Client: My target is the fission yeast E3 SUMO-protein ligase Pli1: YSRPFAPVVHSRIRFRKSPFYDILEQFNAPFVVPACVGTRNTISFSFHVTPPALSKLLNDPKQYRVYLFSTPSETIGFGNCLMEFPTPQMELRINNQVAHANYRRLKGKPGTTNPADITDLVSKYAGPPGNNVVIYYMNSTKSYSVVVCFVKVY

My starting antibody Fv, numbered sequentially along each chain, is: VH: EVQLVESGGGLVQPGGSLRLSCAASGFTFSHEYIHWVRQAPGKGLEWVAYITPYTGRTRYADSVKGRFTISADTSKNTAYLQMNSLRAEDTAVYYCARWSYNAFDIWGQGTLVTVSS VL: DIQMTQSPSSLSASVGDRVTITCRASQDINNYVAWYQQKPGKAPKLLIYRASSLQSGVPSRFSGSRSGTDFTLTISSLQPEDFATYYCQQYSNLPYTFGQGTKVEIK

Computed backbone of the complex, before any changes:
């Protein structure tokens, strides 16, 4: 009697460690941003900041931040994921406000892109209700998985 | 005059169910974090669950997960705690409390739940 | 889960005494500690938040302090209305956890 094969479900993304921050909490299940070649796409999702994270954001905003991370969906099962946005041709909005981030990779190398620091767009509106993320993008050749994380910065 | 008032406590047999209410007044209920904290007779305080009434997001202590459900009706400024599969160790005074980001600053007076044969 | 180890479990004191109650956290929680007073049959009442900040309306004889993972509530001159049970609470992480309490009794 053979047992059915079950696909691996990844509820968390394990990014390469950074000396500049620790990831303390992931707020959402990985959200897939599909490939989009030769056209435009818009996706959206929401996340909710937990009570202790909000306490820290309100009281100690220099130490505690909210970062948006992205990595190719195909890589999330292997660990040590590298930070990479879907395309430089994208706009990120948090609660209808444009986030300012650098979406380009240095010299095209994976892992040279910083996560987006969205704290100031979250911390002003971070209580109930939740937070909306909207991504407008074009010309992404891969699917990406996106998470918003609570971080401690050094 | 900010106030939380619990109701719905009582005596129930093990395996039974009970629904507690937490009625809020004097503040914008939908914008707050509402928690339940319990205290067994002669014992300390134990956090149980919270809800964000506007979005319906919830978290539970491991000791009650799968048995208790917290909900809210923003039109009535009321949070609820549905308690199923009750056990003797669930016997406690149940407080609802508002989380002010640094503390529980408003507490109800509590409602007693006794789980006994 | 973060454990808050509170000591002593009880103490006897006279009016005018200086009273000190200690909580130790099982890990670093920065200053995310609150202290509550509870009288019999009543809900807890907030005294101190963020380890050392006095809640509005609380007498100045109450103070809080932090040293690493050790947190202290001090009552500088005990009054008759201060005979109660005191709890510390951490709010660095869910689940929020409380110390087991310190009952302050008349000597």
């Amino acid at each position: 009697y053979s047992r059915p094969f079950a696909p691996v479900v990844h509820s968390r993304i394990r990014f390469r460690k950074s000396p500049f921050y620790d990831i303390l909490e992931q707020f959402n299940a990985p959200f897939v941003v599909p490939a989009c070649v030769g056209t435009r796409n818009t996706i959206s999702f929401s996340f909710h900041v937990t009570p202790p994270a909000l306490s820290k954001l309100l009281n100690d905003p220099k130490q505690y931040r909210v970062y948006l991370f992205s990595t190719p969906s195909e890589t999330i099962g292997f660990g040590n994921c590298l930070m990479e946005f879907p395309t430089p041709q994208m706009e990120l909005r948090i609660n209808n406000q444009v986030a300012h981030a650098n979406y380009r990779r240095l010299k095209g190398k994976p892992g040279t892109t910083n996560p987006a620091d969205i704290t100031d767009l979250v911390s002003k509106y971070a209580g109930p209700p939740g937070n909306n993320v909207v991504i407008y993008y074009m010309n992404s050749t891969k699917s990406y998985s996106v998470v918003v994380c609570f971080v401690k910065v050094y | 005059e900010v106030q939380l008032v619990e109701s719905g406590g009582g005596l129930v047999q093990p395996g039974g169910s009970l629904r507690l209410s937490c009625a809020a007044s004097g503040f914008t209920f939908s914008h707050e974090y509402i928690h339940w904290v319990r205290q067994a007779p002669g014992k300390g305080l134990e956090w149980v669950a919270y809800i964000t009434p506007y979005t319906g997001r919830t978290r539970y202590a491991d000791s009650v997960k799968g048995r208790f459900t917290i909900s809210a009706d923003t039109s009535k400024n009321t949070a609820y705690l549905q308690m199923n599969s009750l056990r003797a160790e669930d016997t406690a005074v149940y407080y609802c409390a508002r989380w002010s980001y640094n503390a529980f600053d408003i507490w109800g007076q509590g409602t007693l739940v006794t789980v006994s044969s | 889960d973060i454990q808050m180890t509170q000591s002593p479990s009880s103490l006897s004191a006279s009016v005018g005494d200086r009273v000190t109650i200690t909580c130790r956290a099982s890990q670093d929680i920065n200053n995310y500690v609150a202290w509550y007073q509870q009288k019999p049959g009543k809900a807890p009442k907030l005294l101190i938040y963020r380890a050392s900040s006095l809640q509005s309306g609380v007498p100045s004889r109450f103070s809080g302090s932090r040293s690493g993972t050790d947190f202290t509530l001090t009552i500088s001159s005990l009054q008759p209305e201060d005979f109660a049970t005191y709890y510390c609470q951490q709010y660095s992480n869910l689940p929020y956890t409380f110390g087991q309490g310190t009952k302050v009794e008349i000597k």

What is the site like?

Consultant: It centres on the target's helical stretch from Pro51 to Asn59, the flanking residues, and a loop from Tyr125 to Gly130. All structures and binding outcomes here are computed predictions, not measurements.

Client: True or false: heavy Tyr101Val with light Ser92Gln would boost affinity.

Consultant: The starting design has no reliable pose, so the old contacts are unknown. False; predicted affinity goes down. The variant cannot be placed either, leaving the decline unexplained.

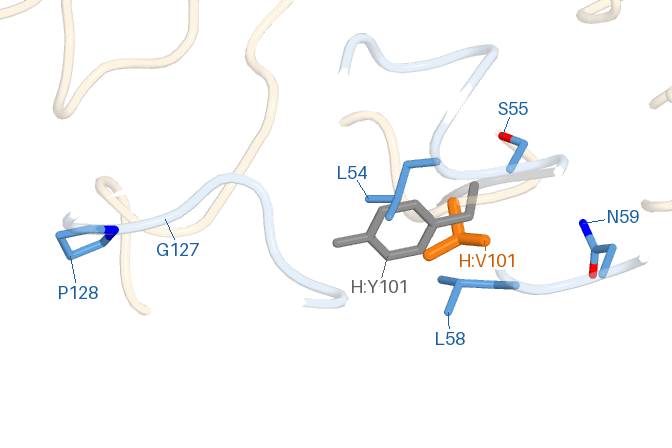
Heavy Tyr101Val, with the old side chain gray, the new one orange, and target residues including Ser55, Leu58 and Asn59 blue. Here and below, any dashes link polar atoms that lie close in one sampled model; the text follows the consensus of the predictions, so the two can differ.

Client: Suppose I introduce heavy His35Ile and heavy Tyr50Asn. What happens to binding?

Consultant: Again, the old residues have no dependable contacts. Predicted binding decreases. Two ring-bearing side chains go at once and the pose stays uncertain, so I cannot single out either.

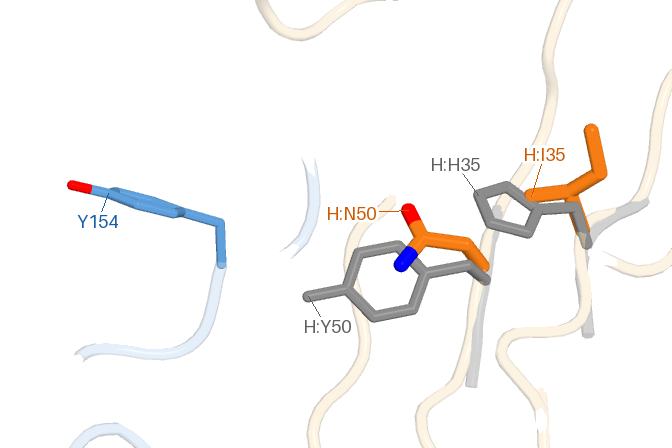
Heavy His35Ile and Tyr50Asn with target Tyr154, the old binder overlaid on the new pose.

Client: Heavy Asn102Ala with light Ser92Phe: keep or toss?

Consultant: I cannot say what either original residue touches. Toss; modelled binding worsens. Trading these polar groups for hydrophobic ones yields no pose to interpret, and the starting design remains the running best.

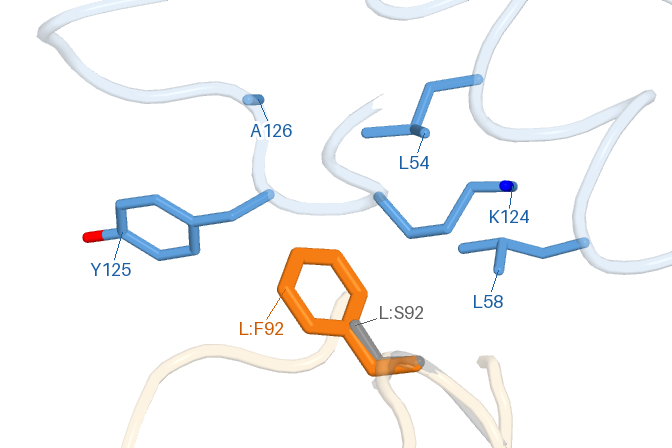
Light Ser92Phe with target Leu54, Leu58 and Lys124 to Ala126, the old binder overlaid on the new pose.

Client: Judge light Ser92Asp with light Asn93Asp: does binding drop?

Consultant: Both sit in CDR-L3, with no established partners. No, predicted binding climbs, and this becomes the running best. A credible pose appears, in which light Asp92 forms a salt bridge and a backbone hydrogen bond with target Lys56, while light Asp93 grazes target Pro52. Charge pairing plausibly helps, though this trial does not separate the replacements.

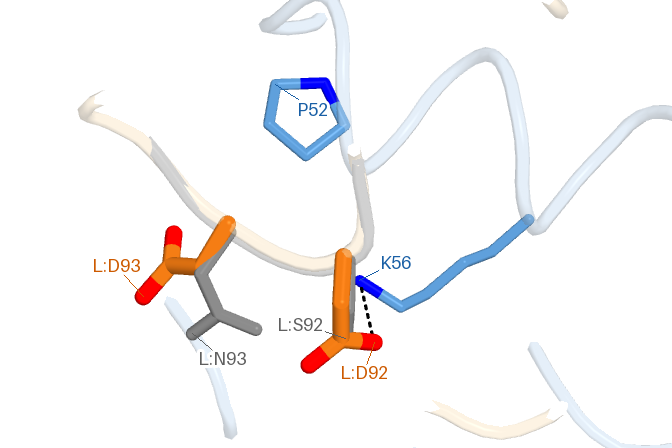
Light Ser92Asp and Asn93Asp with target Pro52 and Lys56.

Client: If we introduce light Asn30Glu and light Asp93Asn, should we expect improvement?

Consultant: Light Asn30, in CDR-L1, brushes target Asp60 and Tyr64, and light Asp93 grazes target Pro52. No, expect a steep decline. The pose becomes unreliable. Glutamate might repel target Asp60, or light Asp93 might matter more than its faint contact suggests.

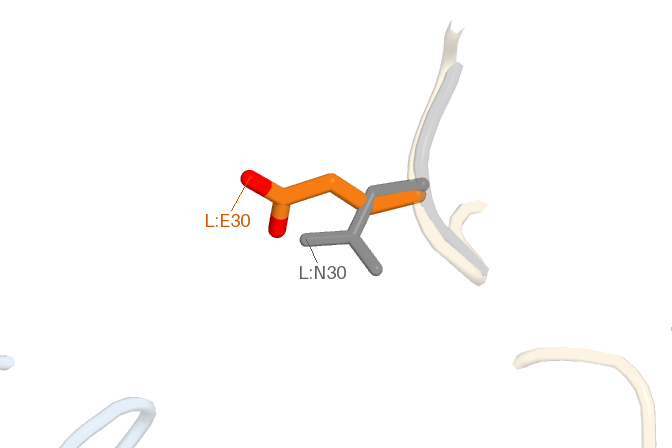
Light Asn30Glu, the old binder overlaid on the new pose, with no target residue near enough to draw.

Client: True or false: light Asp93Asn with light Leu94Val would raise affinity.

Consultant: Light Leu94 rests against target Pro52, which light Asp93 only just reaches. False; predicted affinity falls sharply, and the pose is again uncertain. The shorter valine may lose hydrophobic contact with the proline ring, but this trial and the previous one both remove light Asp93, which could be a shared cause.

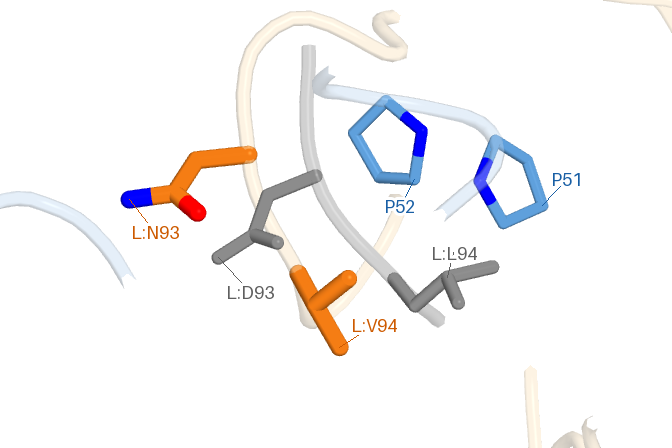
Light Asp93Asn and Leu94Val with target Pro51 and Pro52.

Client: What happens if I introduce heavy His31Arg and heavy Glu32Tyr?

Consultant: In CDR-H1, heavy His31 lies against target Gly127 and Pro128, and heavy Glu32 skims target Ala126. Predicted binding increases greatly, so both replacements join the running best. Heavy Arg31 lies against target Tyr125, heavy Tyr32 still only skims Ala126, and heavy Y54's ring gains contact with target Gly127 and Gly130. Arginine's long side chain suits an aromatic neighbour, and the pair may seat this target loop better, though neither earns the credit alone.

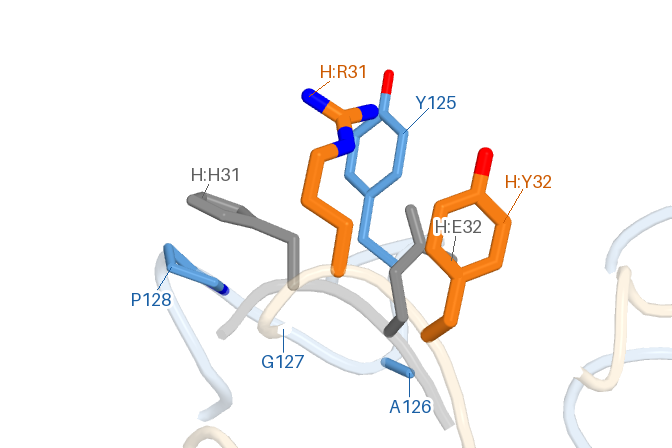
Heavy His31Arg and Glu32Tyr with target Tyr125 to Pro128.

Client: Heavy Trp99Leu: keep or toss?

Consultant: This CDR-H3 tryptophan hydrogen-bonds to target Ser55. Toss; computed binding worsens severely, with no trustworthy pose left. Leucine lacks both the ring's hydrogen-bond donor and its bulk, and either loss could be responsible.

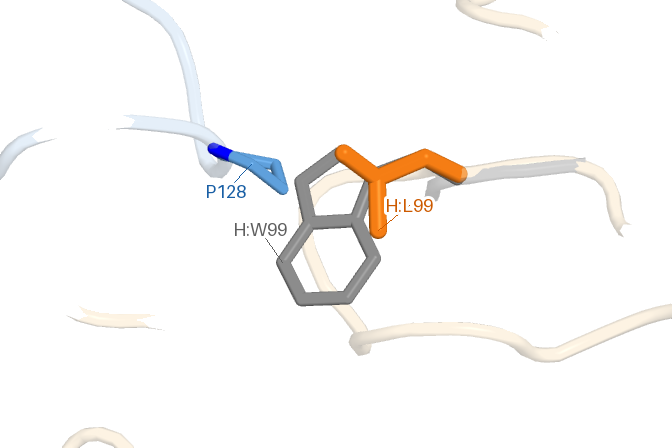
Heavy Trp99Leu with target Pro128, the old binder overlaid on the new pose.

Client: Judge light Arg50Glu: does binding drop?

Consultant: Light Arg50, in CDR-L2, leans on target Asn59. Yes, predicted binding drops. Glutamate scarcely reaches Asn59. Heavy Arg31 also loses target Tyr125, while heavy Tyr33 and Thr52 shift from target Ala126 toward Pro128. A shorter, negative side chain probably fits poorly near target Asp60.

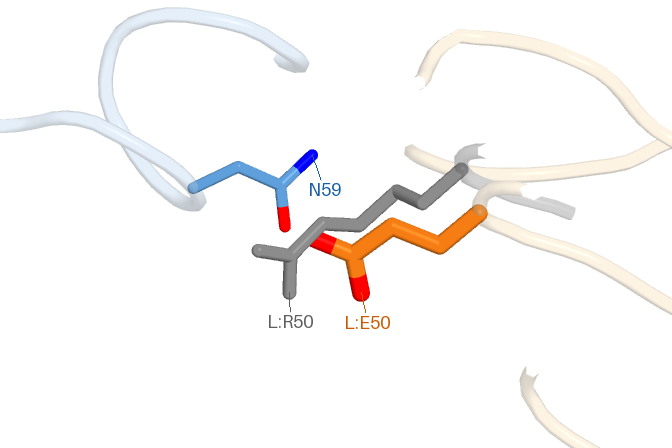
Light Arg50Glu with target Asn59.

Client: Should we expect improvement from heavy Tyr32Glu with light Asp93Lys?

Consultant: The old residues make only glancing contacts, with target Ala126 and Pro52 respectively. No, expect a large decline, and no reliable pose. Those contacts hardly explain it. Both replacements alter charge, and the new lysine might repel target Lys56, but their effects cannot be separated.

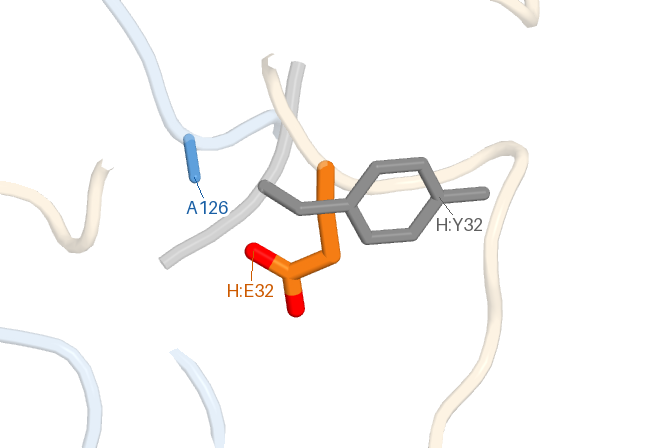
Heavy Tyr32Glu with target Ala126.

Client: True or false: heavy Arg57Tyr would boost affinity.

Consultant: Heavy Arg57, in CDR-H2, sits against target His48. True, predicted affinity goes up, making this the running best. Tyrosine keeps the same partner, while heavy Tyr54 loses contact with target Pro129. An aromatic ring may suit histidine better than a flexible, positive side chain does, though the contacts alone do not show why.

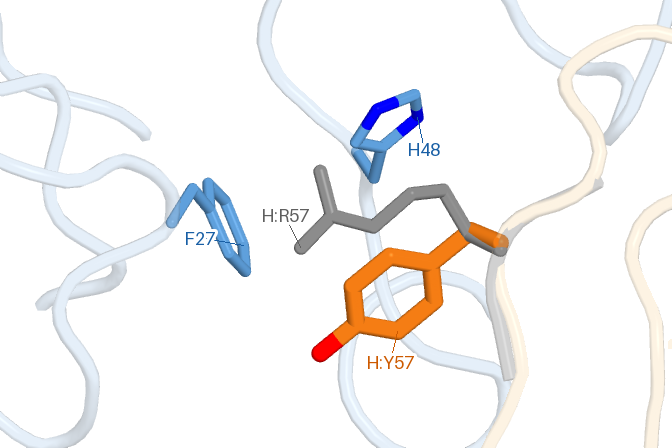
Heavy Arg57Tyr with target Phe27 and His48.

Client: Suppose I introduce light Arg50Lys. What happens?

Consultant: In the running best, light Arg50 both touches and hydrogen-bonds to target Asn59. Predicted binding stays about level, so arginine stays. Lysine keeps the contact without the bond. Elsewhere, heavy Arg31 gains a hydrogen bond to target Tyr125, heavy Tyr54 regains target Pro129, and heavy Tyr33 loses target Thr50. Set beside the glutamate result, this suggests that positive charge or reach matters more than that particular bond.

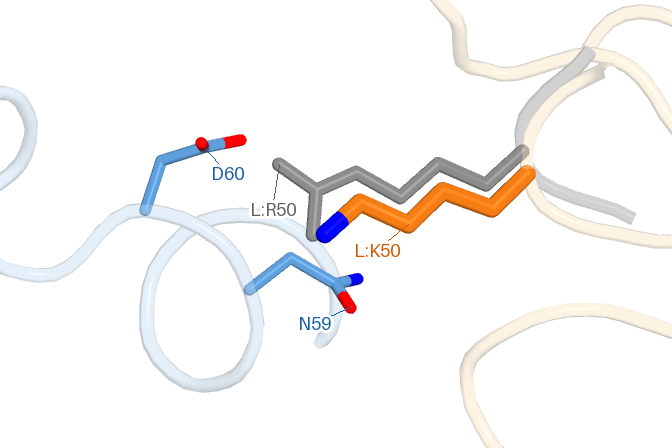
Light Arg50Lys with target Asn59 and Asp60.

Client: Heavy Tyr54Met with light Arg50Gln: keep or toss?

Consultant: Heavy Tyr54, in CDR-H2, covers target Gly127, Pro128 and Gly130, and light Arg50 bonds to target Asn59. Toss; modelled binding worsens. Methionine retains only Pro128, and glutamine touches Asn59 without bonding. Heavy Ser30 picks up target Pro128, but heavy Arg31 loses target Tyr125 and its backbone bond to Ala126, and heavy Tyr33 loses target Thr50. A flat ring probably covers the glycine-rich loop better, although the lost charge may also contribute.

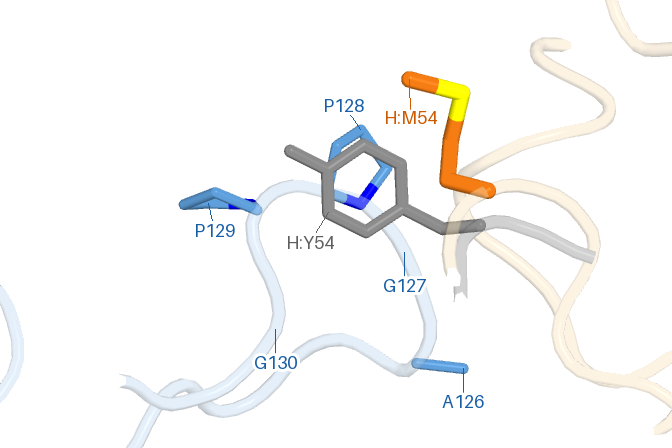
Heavy Tyr54Met with target Ala126 to Gly130.

Client: Judge heavy Asn102Tyr: does binding drop?

Consultant: Heavy Asn102, in CDR-H3, hydrogen-bonds to target Asn59. Yes, it is predicted to drop. Tyrosine trades that bond for packing against target Leu58 and Asn59, and heavy Tyr33 loses target Thr50. Gains elsewhere, including hydrogen bonds from heavy Arg31 to target Tyr125 and heavy Tyr101 to the target Ala126 backbone, apparently do not compensate. A compact polar residue seems the better fit.

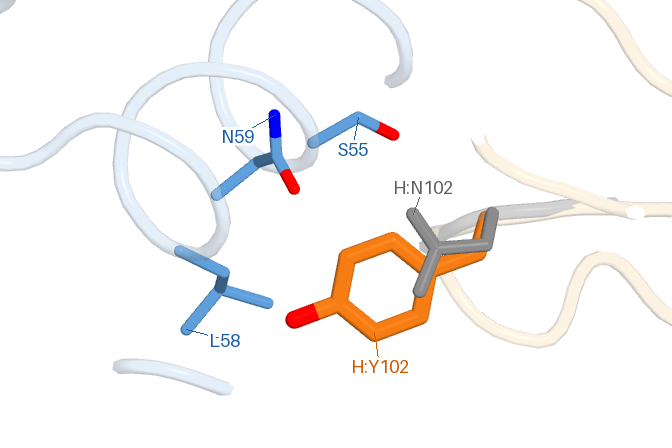
Heavy Asn102Tyr with target Ser55, Leu58 and Asn59.

Client: Which design is best overall?

Consultant: The one carrying heavy His31Arg, Glu32Tyr and Arg57Tyr with light Ser92Asp and Asn93Asp, predicted to bind far better than the start: VH: EVQLVESGGGLVQPGGSLRLSCAASGFTFSRYYIHWVRQAPGKGLEWVAYITPYTGYTRYADSVKGRFTISADTSKNTAYLQMNSLRAEDTAVYYCARWSYNAFDIWGQGTLVTVSS VL: DIQMTQSPSSLSASVGDRVTITCRASQDINNYVAWYQQKPGKAPKLLIYRASSLQSGVPSRFSGSRSGTDFTLTISSLQPEDFATYYCQQYDDLPYTFGQGTKVEIK

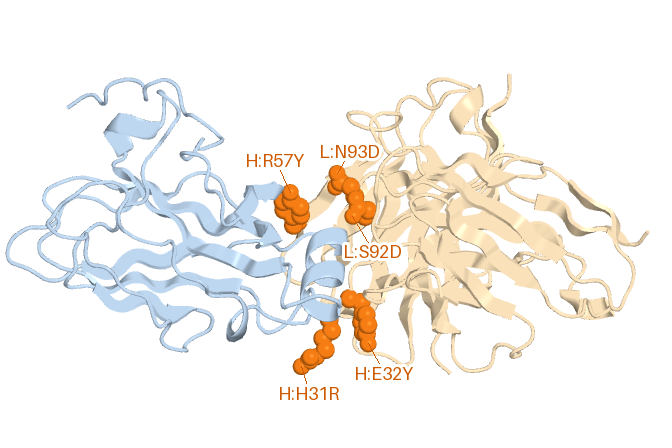
The whole final complex, target pale blue and binder pale orange, with side chains that differ from the start as orange spheres.

Client: So what does this target want from a binder?

Consultant: Along the target helix, the predictions favor matched polar partners: acidic light Asp92 for Lys56, and compact heavy Asn102 plus arginine or lysine at light 50 for Asn59. They also favor keeping heavy Trp99. The target's prolines take hydrophobic cover, Pro51 from heavy Tyr33 and Tyr50, and Pro52 from light Leu94 and Tyr96.

Beyond the helix, they favor aromatic heavy Tyr57 against target His48, and heavy Arg31, Tyr32 and Tyr54 along the target loop from Tyr125 to Gly130. Support for those three, as for light 92 to 94, comes only from paired replacements.

They disfavor glutamate at light 50, leucine at heavy 99 and tyrosine at heavy 102. Every trial that removes light Asp93 also fares far worse, always alongside another replacement, so keeping it is the cautious choice.